Target, a bacterial RelE/StbE family toxin: MELVWTPRARRAREEAIDYIAQDNPVAALGQLDEIERQTDMLIQHPEMGRPGRVEGTRELVISRTPFIVVYRLRPRARRIELIRFLHGAQQWPKT

Starting binder, a nanobody: QVQLQESGGGLVQPGGSLRLSCAASGTIFRSLFMGWYRQAPGKERELVASIYKTGTTIYAESVEGRFTISRDNVKNTLYLQMNSLKPEDTAMYYCRDYSPFSWGQGTQVTVSS

Predicted complex (target, then binder):
Amino acid sequence: MELVWTPRARRAREEAIDYIAQDNPVAALGQLDEIERQTDMLIQHPEMGRPGRVEGTRELVISRTPFIVVYRLRPRARRIELIRFLHGAQQWPKT
Amino acid sequence: QVQLQESGGGLVQPGGSLRLSCAASGTIFRSLFMGWYRQAPGKERELVASIYKTGTTIYAESVEGRFTISRDNVKNTLYLQMNSLKPEDTAMYYCRDYSPFSWGQGTQVTVSS
């Protein structure tokens, strides 16, 4: 089972981390490590996230960060696709 | 995908120096952070040094003042200059990119009298 960040999710992650890193690079690096560690757990536990607010998706709350990852399972492709990266207060999907 | 290839490891006496290189294929000039990690036998992998896209550096306390991380965006290469090496620095050293999350295969550094 392969874990894949979509370009949109990767860019959102990069933007969020870059914002933190401008003032606190050490904290930003720590959050990157948490994001990687916790999203990698999906490889062994693909259903550990909650059912998502959009049908067909799940949401993983990244503990010790303010972030949520939206993901979907692609069993035929043997992939877990991380499709959005959100701050916990961020509205998604947009109306 | 980013592919990372480390080189420059080897056997060195205490007090010696080594320069590690990490050649990257793909697009690493957009990476927010790149870094070096190390893992000694029976221990967890630990941060050695990281560099932010602006050039700001982060070092583990145990190596600060002795090691210098740098990157060359023209050559797509990350470096670790290791001076005043100690036996405690003996480990497999890994290059890492944080976007995408990628690891190199490692290069062995052995510091032995």

The site is mostly helical. Target residues I17, A21, P25, V26, A28, L29 and L32 form a nonpolar patch, with R10, R13, E14, D18, D33, E36 and the strand residue W5 around it. Numbering runs sequentially along each chain, without an antibody scheme, and every substitution is in the binder. All structures and outcomes here are computed predictions, untested by experiment.

## Round 1: Y52F + Y98M

In CDR2, Y52 hydrogen-bonded to target D18 and touched A21. In CDR3, Y98 lay against target L29 and L32, its backbone bonded to R13. Judged against the starting design, the pair was predicted to diminish binding.

F52 made only nonpolar contacts, M98 kept only target L32, and binder K53 lost its salt bridge to D18. The missing polar bonds may explain the drop.

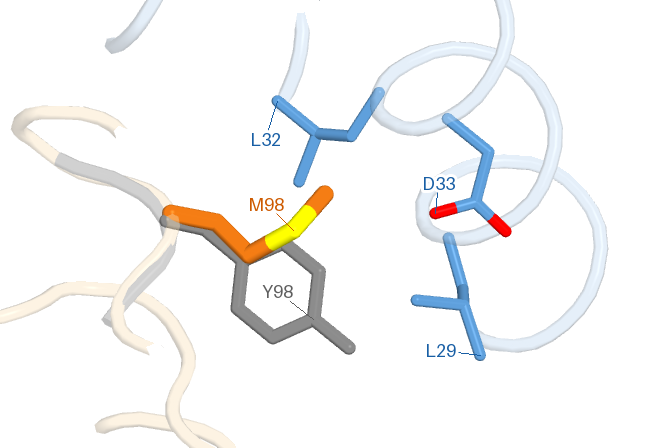
Y98M near target L29, L32 and D33, with the old side chain gray, the new one orange and target residues blue. In every panel, a dashed line is a polar contact in that particular model; the description keeps to bonds found in a majority of the models.

## Round 2: Y52I + R96Y

Y52 held target D18, while R96 in CDR3 formed salt bridges with D33 and E36. Once both were replaced, the binder was expected to be weaker.

I52 touched only target A21, and Y96 offered E36 a neutral hydrogen bond. Either change could have hurt, since each gave up favorable interactions with acidic residues.

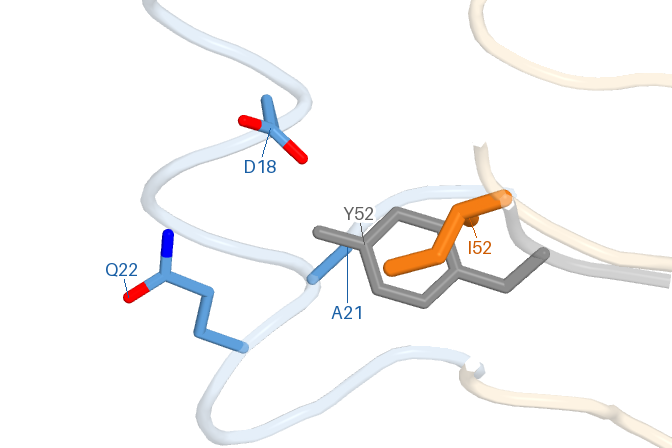
Y52I beside target D18, A21 and Q22.

## Round 3: L32F

The binder's L32, in CDR1, rested against target E14, I17 and D18. The model said phenylalanine strengthened the interface, making this the best design so far.

F32 kept those neighbors and reached the target's L32, while binder F33 gained I17. The larger ring probably filled space that leucine had left open.

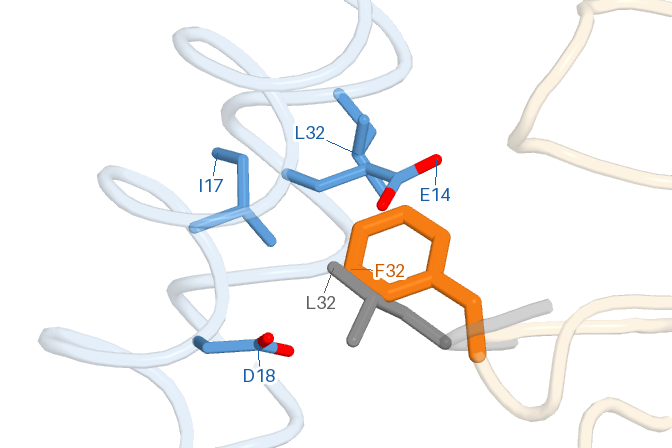
L32F among target E14, I17, D18 and L32.

## Round 4: Y98F + F101L

Y98 covered target L29 and L32, and F101 in CDR3 spanned W5, R13, L32, I35 and E36. The sequence containing both substitutions was predicted to bind about as tightly, and was not kept.

F98 preserved the tyrosine's contacts, suggesting the hydroxyl was dispensable. L101 retained only target R13 and E36, and the contacts do not explain why that cost so little.

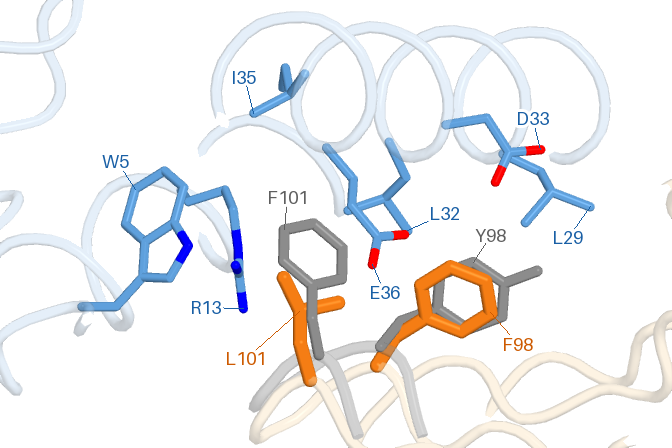
Y98F + F101L with target W5, R13, L29, L32, I35 and E36.

## Round 5: F33K + S99N

F33 in CDR1 sat amid target I17, A21, P25, A28, L29 and L32, while S99 in CDR3 hydrogen-bonded to E14. Against the best design so far, predicted binding fell sharply.

The model could not place the binder reliably, so there were no new contacts to read. A charged lysine in such nonpolar surroundings was the likelier cause.

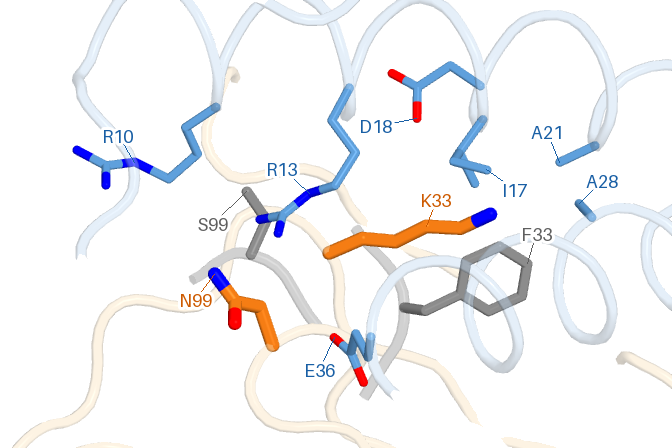
F33K + S99N with target R13, I17, A21 and A28.

## Round 6: K53R

K53 in CDR2 formed a salt bridge with target D18. With arginine introduced, the modelled binder was neither tighter nor weaker, and lysine stayed.

R53 made the same bridge, so either positive side chain seemed adequate.

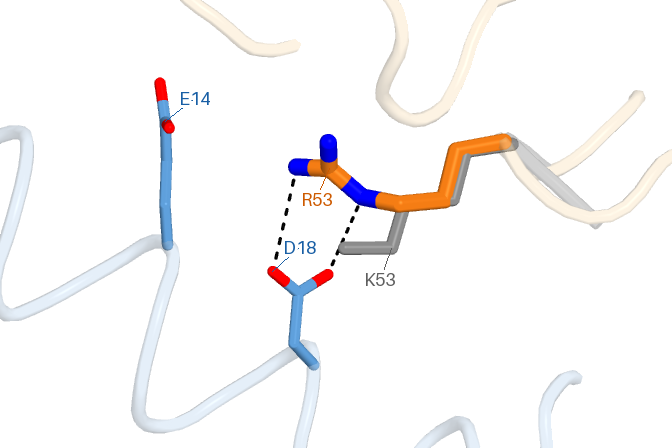
K53R near target E14 and D18.

## Round 7: F33V + S99R

F33 covered the target's nonpolar patch, and S99 bonded to E14. The model said this pair weakened the interface.

V33 only grazed target L29 and L32. R99 formed a salt bridge with E14 but came close to the positive R10, and binder Y52 lost its bond to D18. An underfilled patch and charge repulsion were both plausible costs.

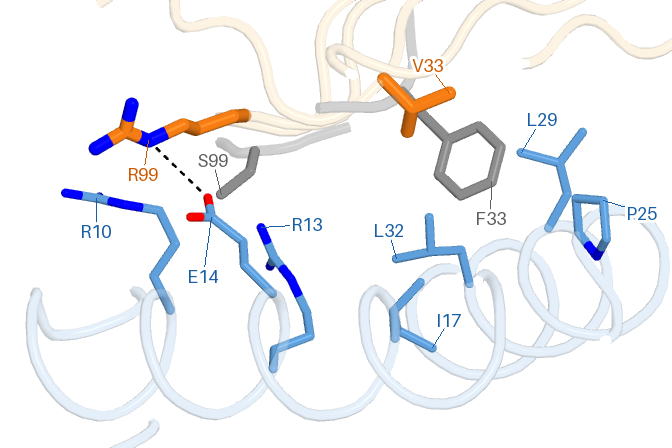
F33V + S99R with target R10, E14, L29 and L32.

## Round 8: T56A + R96K

T56 in CDR2 leaned on target P25, and R96 bridged D33 and E36. The sequence containing both substitutions was predicted to bind more tightly and became the best design so far.

A56 only brushed P25, K96 bridged E36 alone, and binder Y52 settled against D18. The contacts do not explain the gain well, and neither substitution can be credited separately.

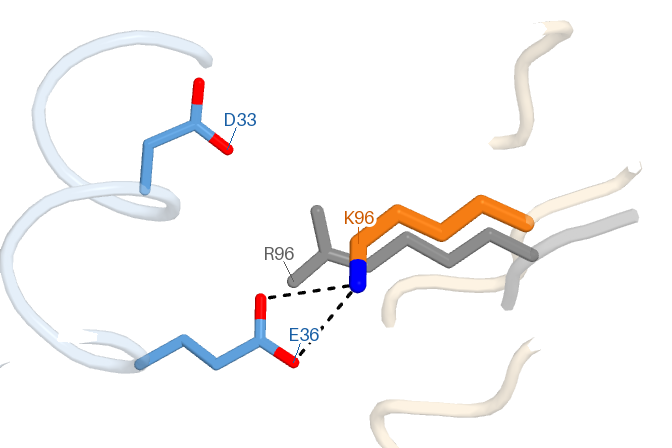
R96K beside target D33 and E36.

## Round 9: Y52W + S99Q

Y52 hydrogen-bonded to target D18, as S99 did to E14. Compared with the best design so far, the pair greatly diminished predicted binding.

Both bonds vanished. W52 lay against target I17 and A21, which binder F33 no longer touched, and Q99 merely rested on E14. The bulky tryptophan may have displaced F33.

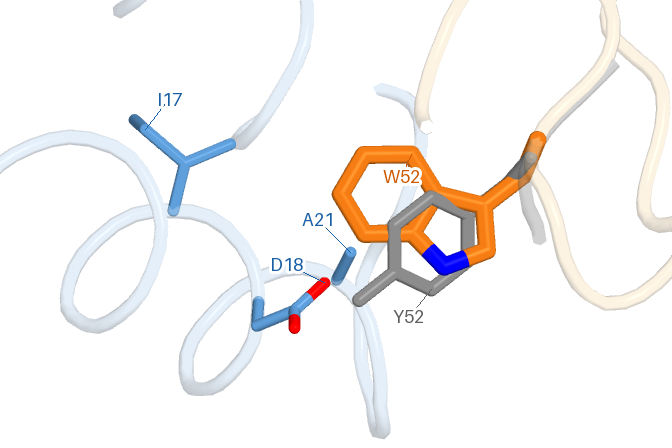
Y52W near target I17, D18 and A21.

## Round 10: F32E + S99H

F32 contacted target E14, I17, D18 and L32, and S99 bonded to E14. Once these substitutions were in, the binder was computed to be weaker.

H99 kept the bond and touched target R10. E32 lost target D18 and L32 and placed a negative charge beside E14, making it the more likely problem.

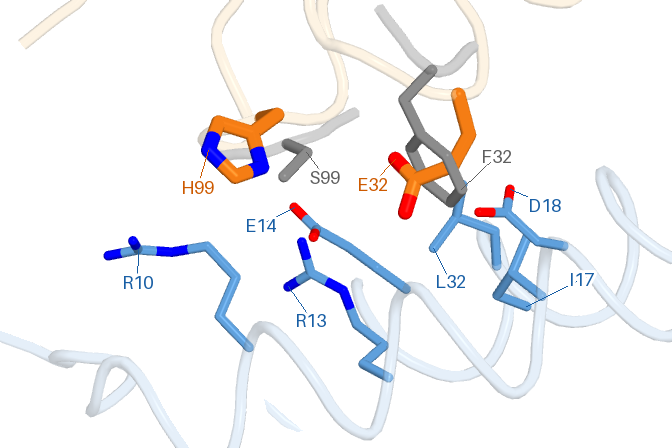
F32E + S99H with target R10, E14, I17, D18 and L32.

## Round 11: K53R + S99N

K53 paired with target D18, and S99 with E14. The model said the interface held about steady, so neither substitution was kept.

R53 bridged both target E14 and D18, while N99 hydrogen-bonded to R13 and E14, without evident benefit. This tolerance of asparagine pointed further toward F33K as the trouble in round 5.

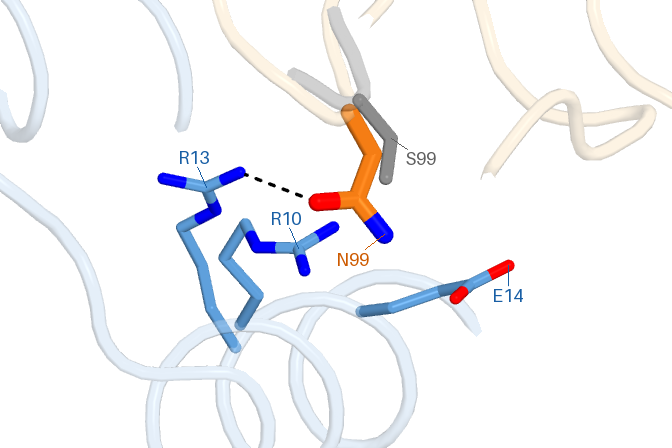
S99N near target R10, R13 and E14.

## Round 12: F32V + I58Y

F32 reached from target E14 to L32, while I58 in CDR2 covered P25, V26 and L29. The sequence containing this pair was predicted to bind far more loosely.

V32 retained only target D18, and Y58 found no lasting contact. Valine was probably too short and tyrosine the wrong shape, though their effects cannot be separated.

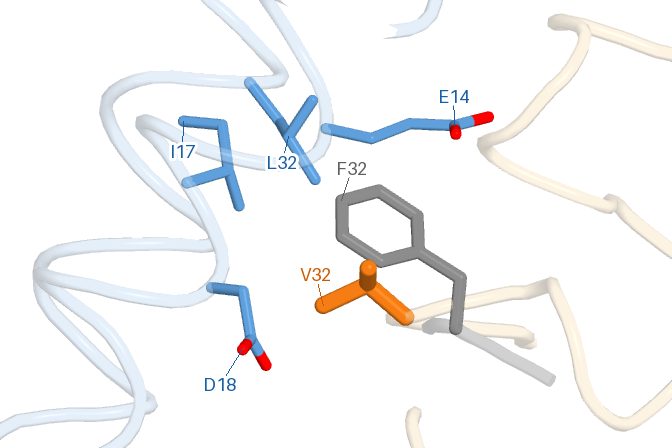
F32V among target E14, I17, D18 and L32.

## Round 13: Y52F

Y52 touched target D18 and A21 and hydrogen-bonded to D18. Judged against the best design so far, phenylalanine reduced predicted binding.

F52 shifted toward target P25 and A28, and binder F33 lost I17 and A21. Only a hydroxyl had been removed, so its bond to D18 probably both contributed directly and held the ring in place.

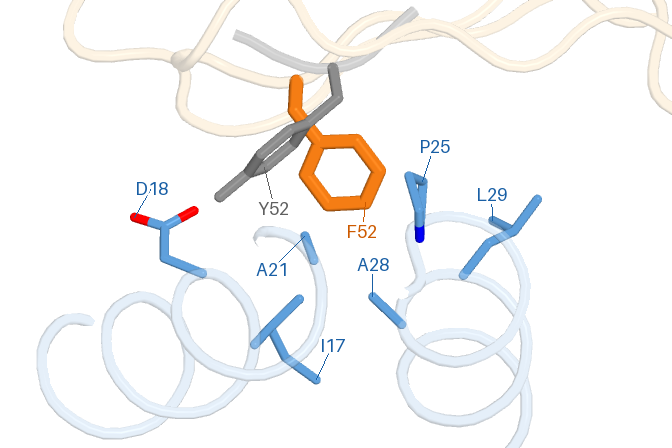
Y52F with target D18, A21, P25 and A28.

## Round 14: F32L + A56S

F32 lay against target E14, I17, D18 and L32, while A56 just reached P25. With both substitutions introduced, the binder was expected to be weaker.

S56 stayed as peripheral as alanine, but the restored leucine touched only target E14 and D18. Together with round 3, this suggested that the ring's reach mattered.

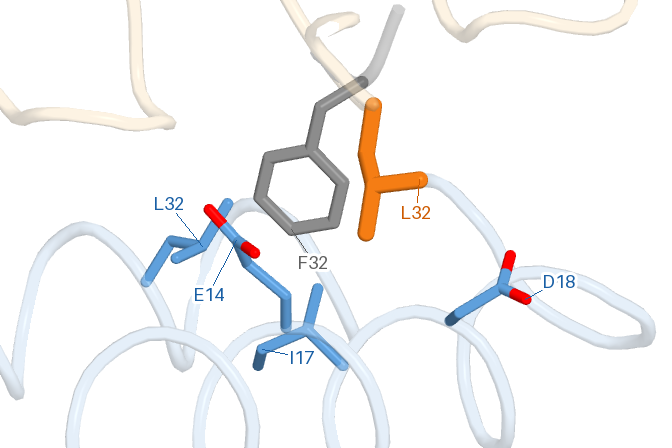
F32L beside target E14, I17, D18 and L32.

## Round 15: S50V + P100D

S50 in CDR2 made only glancing contact with target L29, as did P100 in CDR3 with R10 and R13. The model said the pair strengthened the interface, and it became the best design so far.

V50 sat firmly against L29, D100 only skimmed R13, and the backbone of binder S99 gained a hydrogen bond to R13. Better nonpolar cover and an adjusted loop could each have helped.

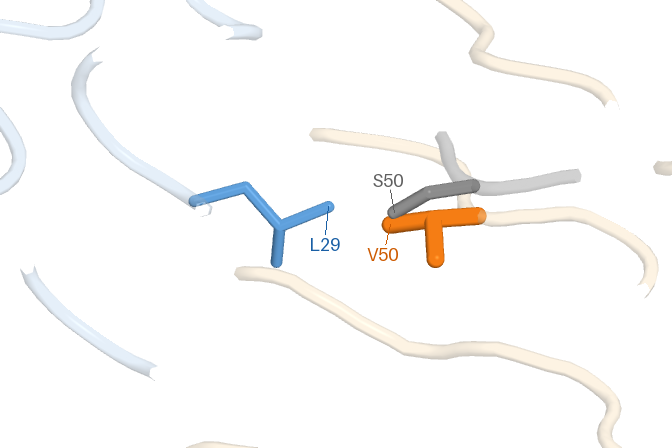
S50V next to target L29.

## Round 16: R30K

R30 in CDR1 had no persistent contact with the target. The sequence containing lysine was predicted to bind with about the same tightness, so arginine stayed.

K30 was equally unengaged, which probably explains the indifference.

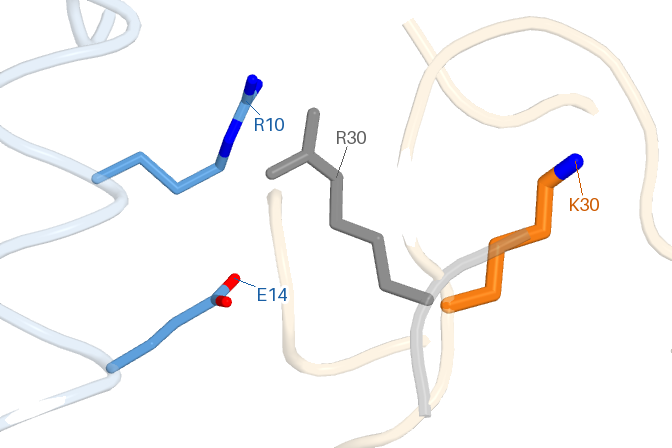
R30K with target R10 and E14.

## Round 17: S99G

S99 hydrogen-bonded to target E14 and, through its backbone, to R13. Relative to the best design so far, glycine left predicted binding essentially unchanged and was not kept.

G99 retained the backbone bond but lost E14, suggesting that the serine side chain contributed little.

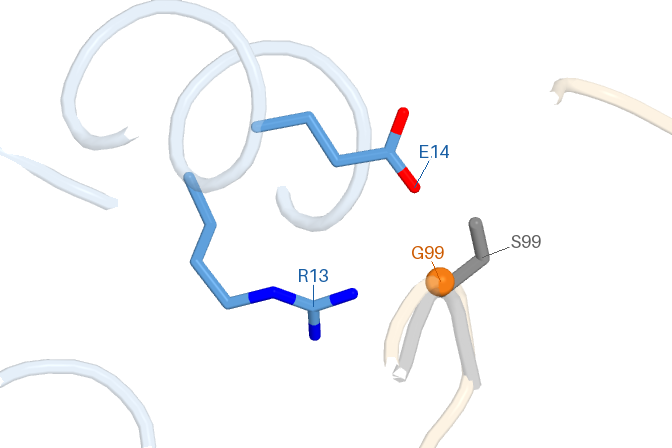
S99G near target R13 and E14.

## Round 18: K53R

K53 still bridged to target D18. Once arginine was introduced, the binder was again computed to be neither tighter nor weaker, and lysine remained.

R53 reproduced the bridge. Its larger charged group apparently added nothing.

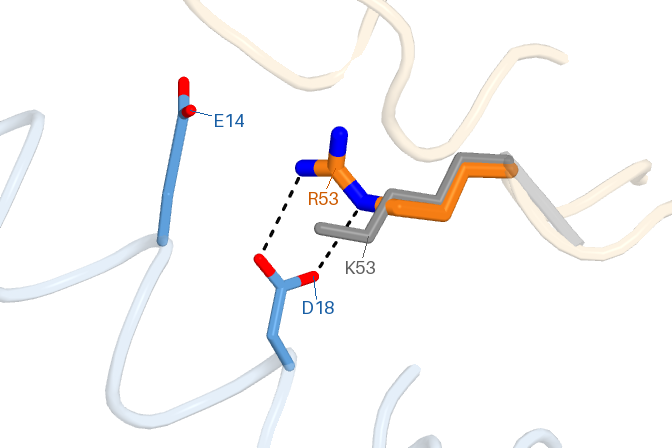
K53R beside target E14 and D18.

## Round 19: R30Q + Y52F

R30 made no steady contact, while Y52 bonded to target D18 and touched A21. The model said the pair weakened the interface.

Q30 stayed unengaged. F52 lost the bond and moved toward target P25, and binder F32 lost E14, I17 and D18. Given round 13, the missing hydroxyl was the likelier cause.

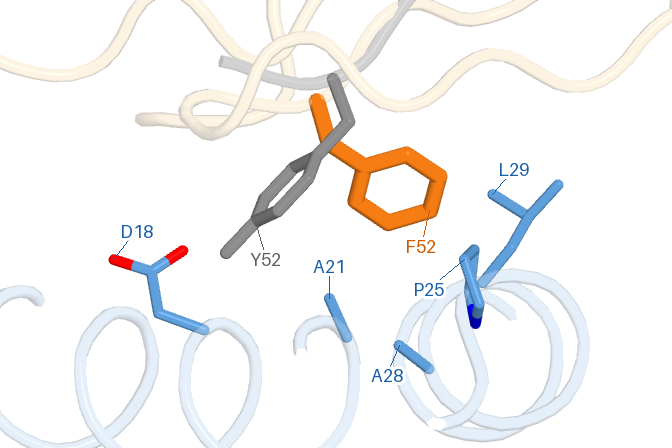
Y52F among target D18, A21, P25, A28 and L29.

## What this target wants

The best design overall came from round 15 and carried L32F + S50V + T56A + R96K + P100D. It was predicted to bind far better than the start, with a confidently modelled interface.

Final sequence: QVQLQESGGGLVQPGGSLRLSCAASGTIFRSFFMGWYRQAPGKERELVAVIYKTGATIYAESVEGRFTISRDNVKNTLYLQMNSLKPEDTAMYYCKDYSDFSWGQGTQVTVSS

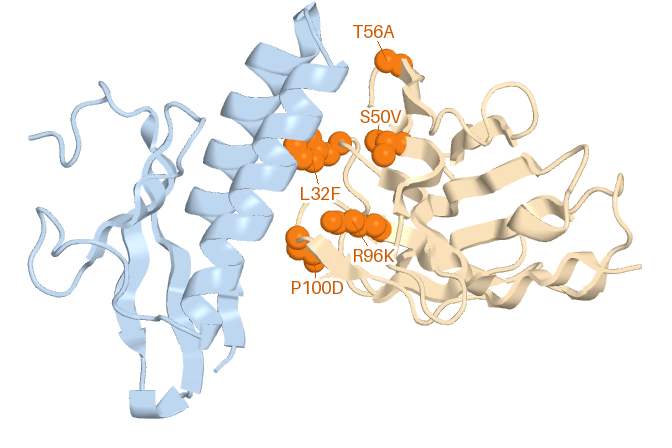
The whole final complex, with the target pale blue, the binder pale orange and side chains that differ from the start as orange spheres.

The predictions favor close nonpolar cover of the target's helical patch. Binder F32 and F33 supply rings against target I17 and L32, with F33 extending to A21, A28 and L29. Binder V50, I58 and Y98 surround target L29, and F101 reaches W5. Position 98 appears to need no hydroxyl.

At the acidic edge, the predictions favor tyrosine at binder position 52, bonded to target D18, with lysine or arginine at 53 and a lysine at 96 facing E36. Binder positions 98 and 99 hold target R13 through their backbones, and 99 accepted serine, asparagine or glycine.

The predictions argue against replacing binder Y52, shrinking F32 or F33, or putting a charge at either of those two positions. Tyrosine at 58 and losing the positive charge at 96 also look risky. Apart from Y52F, these warnings rest largely on paired substitutions, so the blame is less certain.